Designing a minibinder against Sea14

A helical tryptophan stood out at the binding site of Sea14, a modular protein from Gammaproteobacteria, with both helices of a 74-residue minibinder lying against it. All structures and binding effects described here were computed, and none was measured.

Target sequence, possibly a single domain: MMKIVMTAMVIHDDGFTTQETLLTLQKTAEQDELLGLSLNESKRLLNHAQLSIIQSQTQAYMQTHRECTHCHQRRQIKDHQTRHYHTLFGVIPIKGLRLYRCNCERNNTKSVSLLSEWLPENIHPELKYIEAKWASLMSYNLTVDRLKDILPINQ

Starting binder: GEREERRLALEQEKWDLLFQGFMAEQALIAKRAMRRESGSEGRRARLDRQIDAILEEIERLLPAFGEVRAQLAQ

Predicted structure:
């Protein structure tokens, strides 16, 4: 039995490096062993990779958007928020900052959500596309339902 | 509450079905490309059977996906 460990290495802009295990598999070379990744193993791998990637991108965005765009002062943190971002490879919890607005800003609100500024929706555009495509393929089900409305099938 | 837990379970099931559909479509694309490049009638016949199996899986996934979407709309 062999053990296969898959890891992600995040190399940050300053050269700081973090590492995390995405998936650990136990495989054999026996003929009845499925060769390669199963569908379930692929889902777990992509889910963990998506988590690592999105949370790394979120952290970087929060670190680079602390300053006011007008006066360049570091804005004060009001609190943190969690949103659930839907992707084809899983629903990913992300944490973002709410910041107090600088006095020089023209906006009437006292605070801003960095997640709301960055992400207009909680759904990845590719997931939206795939869901819409699959919904369009369901027209056969609607056709069957329409025939039931037109014909007295169940008397 | 219980309603929120049910919605989260349905969202998870929807994700599972969309993932399976996506993977089936990628397999279909790959098999069709291999079939186009095959010079052997025997290999094309094997690929045709594999393509048919993938299409049958997609046909099974569609009603399941429709049911989950209907429940989420409630």

That tryptophan, W134, touched binder L18 in helix 1 and I58, L62 and F65 in helix 2. Nearby, target E131 formed salt bridges with binder K14 and R69. Each mutant was made from and compared with the reference, meaning the best design so far.

1. L62N made predicted affinity fall sharply. Binder L62 had packed against target W134 and L137, and the mutant could not be placed reliably. Asparagine is similar in size but polar, so its amide probably suited this nonpolar surface poorly.

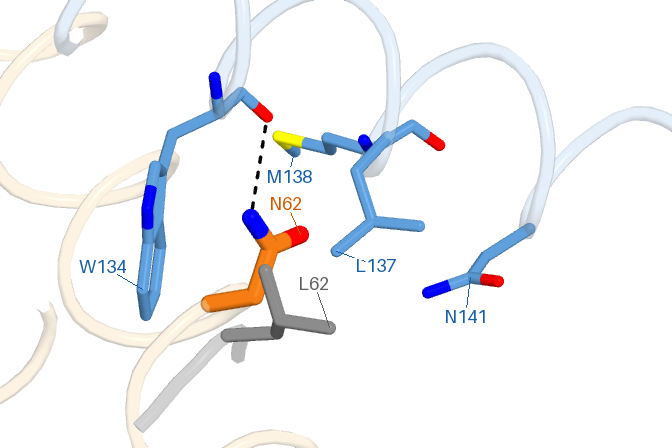
L62N near target W134, L137, M138 and N141, with the old side chain gray, the new one orange and target residues blue. Throughout, dashed lines are the polar contacts of just the one model drawn; only those that persist from model to model count as bonds in the text.

2. With K14S and L62V together, predicted affinity fell. Serine could not replace the lysine's salt bridge to target E131, and valine had less reach toward target W134 and L137. No dependable pose emerged, and either mutation could have been responsible.

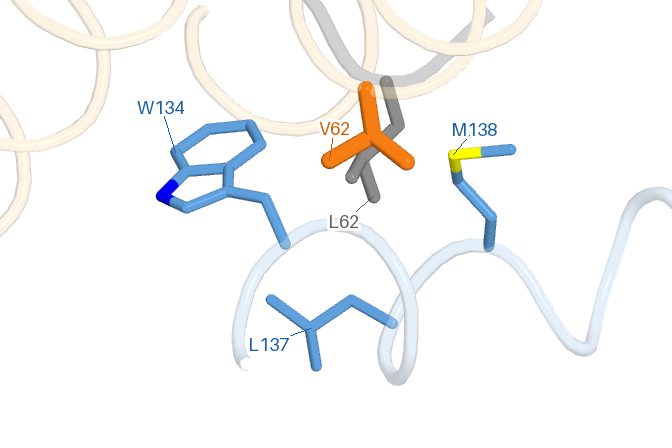
L62V, overlaid on the reference pose, beside target W134, L137 and M138.

3. Predicted affinity rose with G21M. The helix 1 glycine had only grazed target W134, whereas methionine packed against it, probably covering more of the ring. Binder E25 also gained contact with W134, and binder E59 a hydrogen bond to the backbone of target V144. This mutant became the reference.

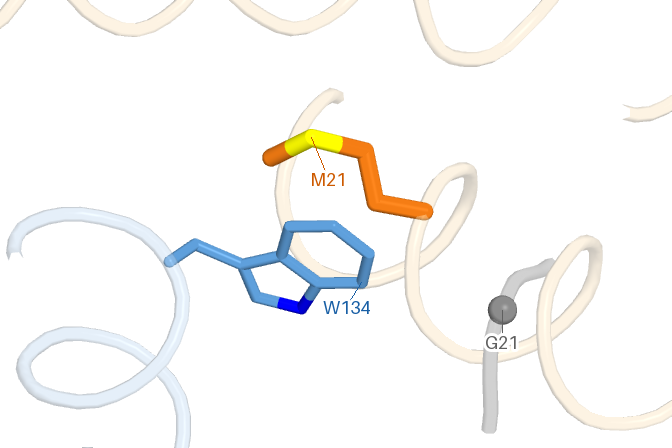
G21M beside target W134.

4. L55Q with L62A brought a steep fall in predicted affinity. In helix 2, L55 had rested on target V144, L147 and K148, and L62 on target W134 and L137. The mutant's placement was uncertain. Lost hydrophobic packing was a plausible cause, though the two effects could not be separated.

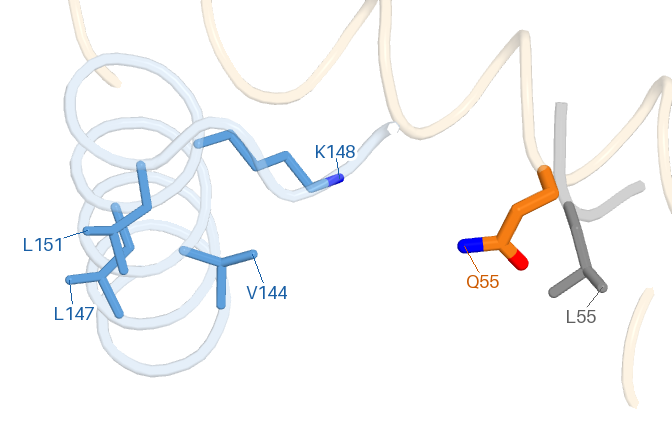
L55Q among target V144, L147, K148 and L151.

5. E11S left predicted affinity about the same. The glutamate had packed against H86 on a target strand, which serine scarcely reached, suggesting that this contact contributed little. The reference kept E11.

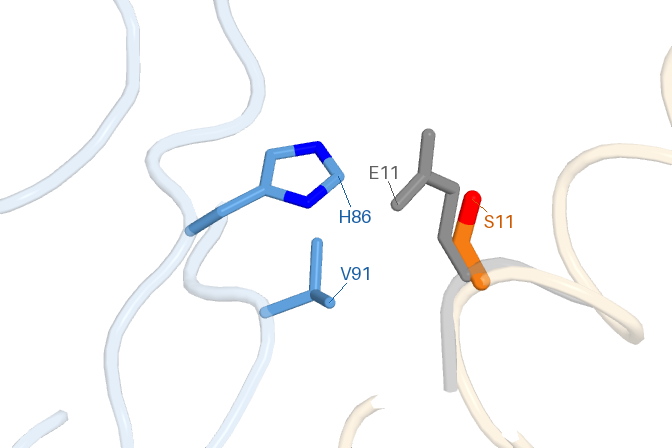
E11S near target H86 and V91.

6. F22M and E59A came together, and predicted affinity rose. Binder F22 had touched target L88 and I130, while methionine kept only L88. Alanine gave up the glutamate's contacts with target T143 and V144, including the hydrogen bond, and merely brushed L142 and L147. Binder W15 exchanged target F89 and G90 for H86 and I123, hydrogen bonding to H86. Neither mutation could be credited alone, and both entered the reference.

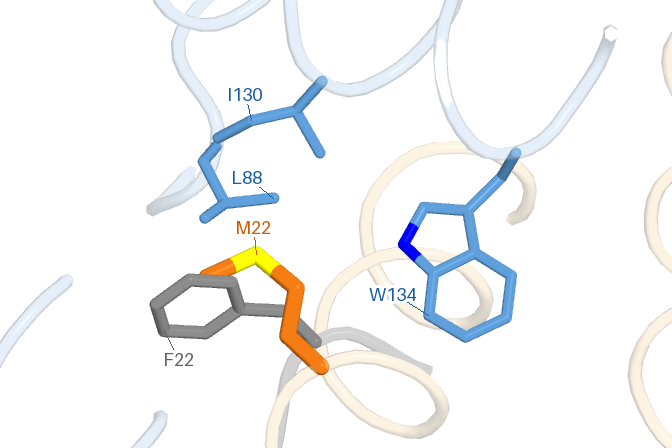
F22M beside target L88, I130 and W134.

7. Predicted affinity fell with F19M. The helix 1 phenylalanine had spanned target L39, K43, L46, L88 and F89, but methionine reached only K43 and F89. Binder W15 also swung back to target F89 and G90. A broad ring apparently filled this patch better than a slender chain.

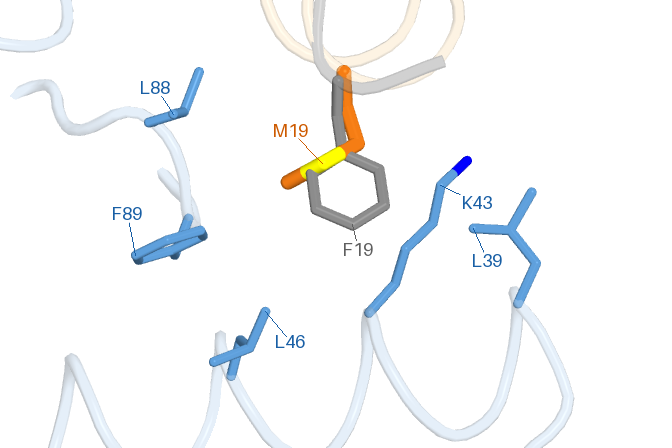
F19M among target L39, K43, L46, L88 and F89.

8. Q20A led to a fall in predicted affinity. Neither side chain touched the target steadily, so direct contacts offered no explanation. The effect may have been indirect: binder L8 lost target H84, and binder W15 lost target I123 and its hydrogen bond to H86.

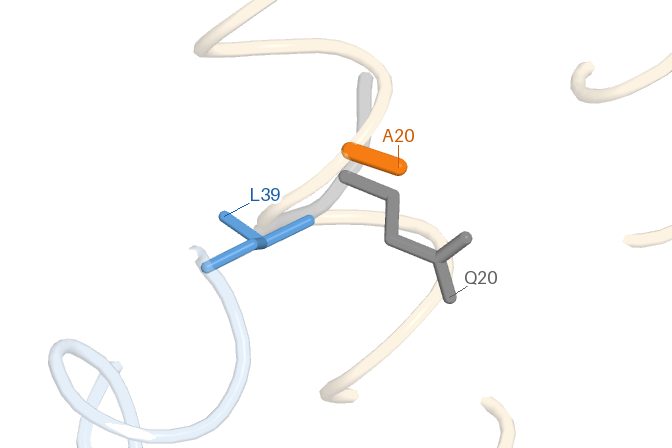
Q20A near target L39.

9. With W15V, predicted affinity rose. The tryptophan had hydrogen bonded to target H86 and lain against H86, I123, L127 and E131. Valine instead settled on target L88 and L127, while binder L62 lost target L142. A compact nonpolar group may have fitted the two leucines more easily than the bulky ring. W15V was carried forward.

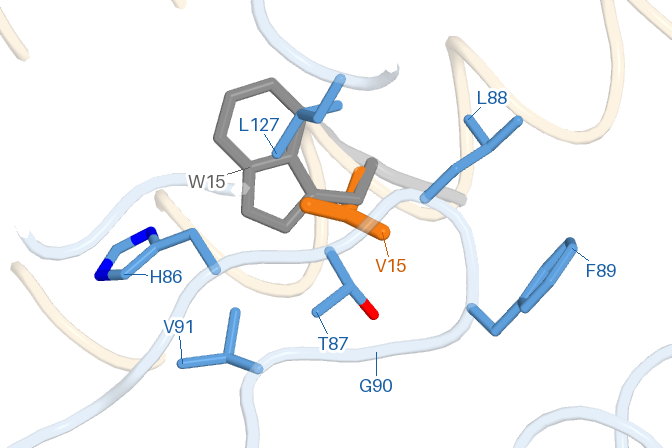
W15V beside target H86, L88, F89 and L127.

10. Combining D16E and E25Y made predicted affinity fall sharply. Binder position 16 kept its salt bridge to target K43. Tyrosine at 25 still touched target W134, but traded the K133 salt bridge, P152 contact and I153 backbone hydrogen bond for packing and a backbone hydrogen bond at L151. Binder V15, L18 and I29 also lost contacts. The missing charge pair was the likelier cause, though it was not isolated.

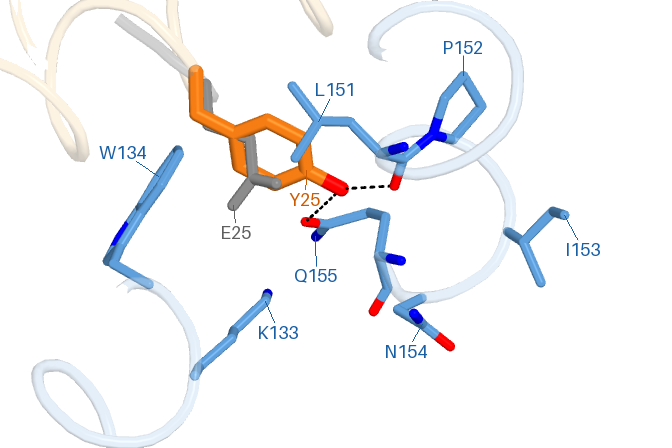
E25Y near target K133, W134, L151, P152 and I153.

11. For K14S alone, predicted affinity fell. Lysine had lain along target E131 and paired with its charge, whereas serine made no lasting contact. Binder F65 also lost E131, and binder V15 lost target L127. The long, positive side chain probably helped seat this part of the interface.

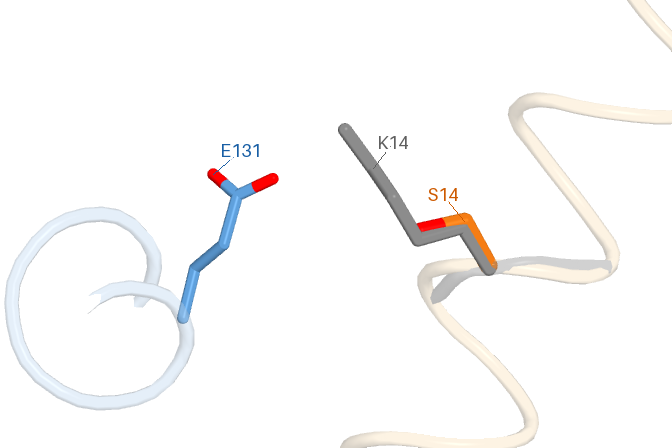
K14S beside target E131.

12. Predicted affinity held steady with Q12N. Both amide side chains packed against target V91, so the shorter one apparently sufficed. The reference retained Q12.

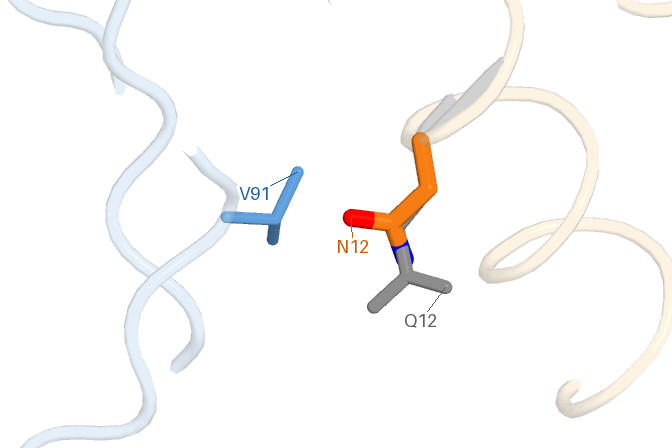
Q12N beside target V91.

13. F19V plus F65L produced a large fall in predicted affinity. Binder F19 had covered target K43, L46, L88 and F89, but valine only skimmed L88. In helix 2, F65 had covered target E131, W134, A135 and M138, of which leucine kept only M138. Shrinking both rings probably left their patches underfilled, although each mutation's share was unknown.

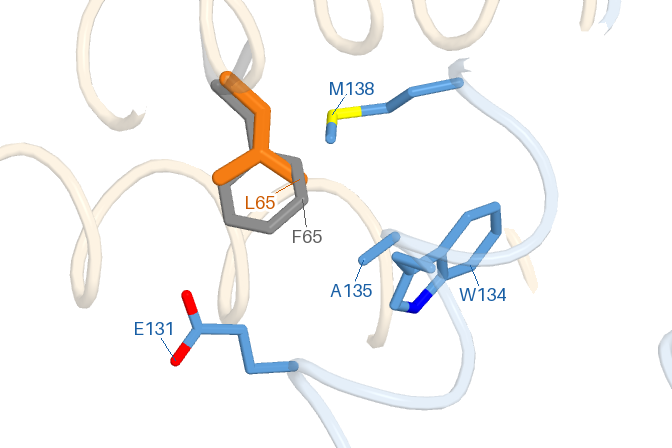
F65L among target E131, W134, A135 and M138.

14. M21L made little difference to predicted affinity. Leucine rested on target W134 as methionine had, suggesting that either nonpolar chain could supply the cover that glycine lacked. M21 stayed in the reference.

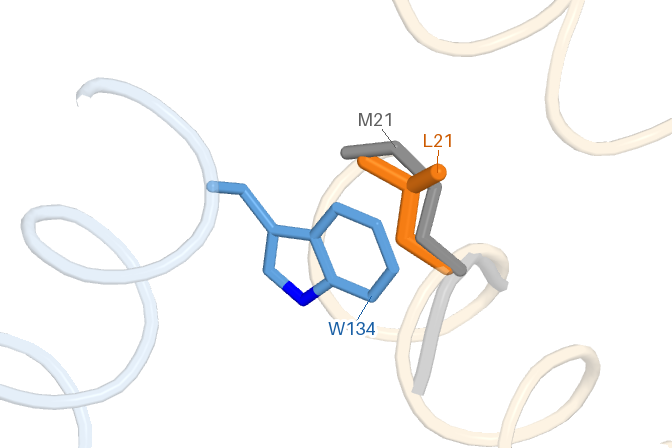
M21L beside target W134.

15. After D52Q, predicted affinity was essentially unchanged. The helix 2 aspartate had formed a salt bridge with target K148, while glutamine only brushed target V144. Charge pairs often gain little when water competes for them, which may have applied here. The mutation was not kept.

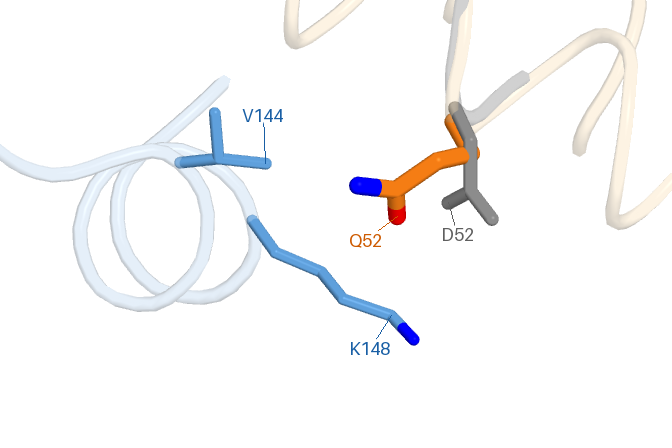
D52Q near target V144 and K148.

16. Predicted affinity fell steeply with F19W and L28K. Tryptophan kept the phenylalanine's partners, adding target L39 and a hydrogen bond to the L88 backbone. Lysine lost the leucine's packing against target L151, and binder E25 lost its hold on target P152 and I153. Disruption along that loop or strain from the larger ring could have been responsible. The added contacts were evidently not enough.

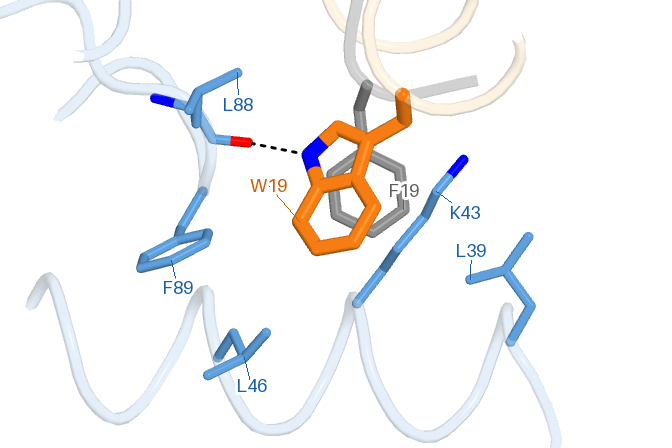
F19W among target L39, K43, L46, L88 and F89.

17. E11A with M23F left predicted affinity roughly level. Alanine only grazed target H86 and V91, again suggesting that the glutamate's packing on H86 was dispensable. Phenylalanine touched target L39 as methionine had. Neither mutation was adopted.

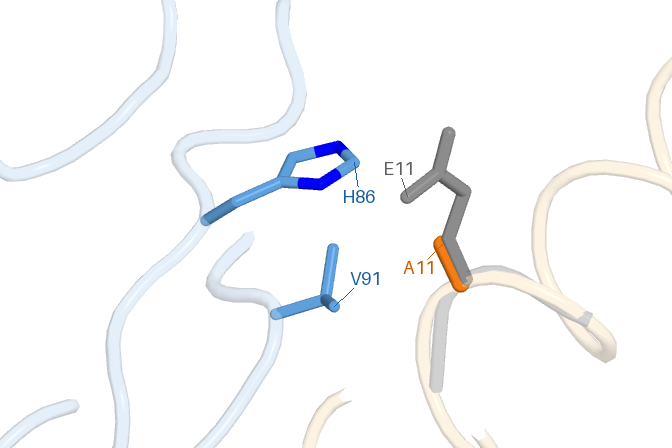
E11A near target H86 and V91.

The best design was mutant 9, carrying W15V, G21M, F22M and E59A. Its predicted affinity was far above that of the start, and its interface was modelled with confidence.

Final binder: GEREERRLALEQEKVDLLFQMMMAEQALIAKRAMRRESGSEGRRARLDRQIDAILEEIARLLPAFGEVRAQLAQ

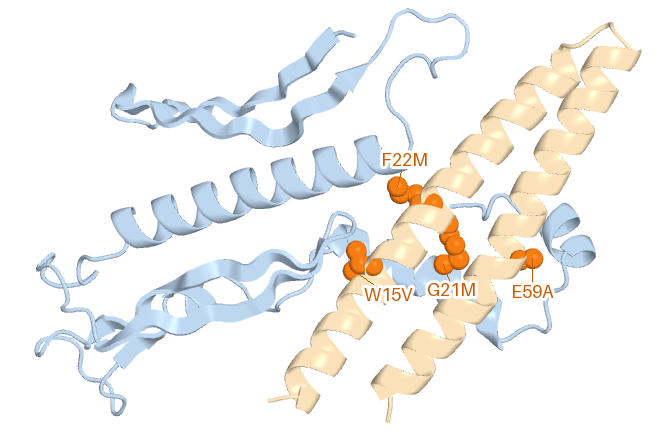
The final complex, with the target pale blue, the binder pale orange and side chains that differ from the start as orange spheres.

The predictions favored nonpolar cover around target W134, with methionine or leucine at binder position 21 alongside L18, I58 and F65. Near target L88, they favored a compact valine at binder position 15 and phenylalanine over methionine at 19. Binder M22 and A59 were supported only as a pair. Among charges, they favored binder K14 opposite target E131 and, less certainly, binder E25 opposite target K133.

Binder positions 11, 12, 23 and 52 tolerated the substitutions tried. The predictions argued against asparagine in place of L62 and alanine in place of Q20. Paired mutations also cautioned against shrinking binder L62 or F65, and against making L28 or L55 polar where they faced the target stretch from V144 to L151.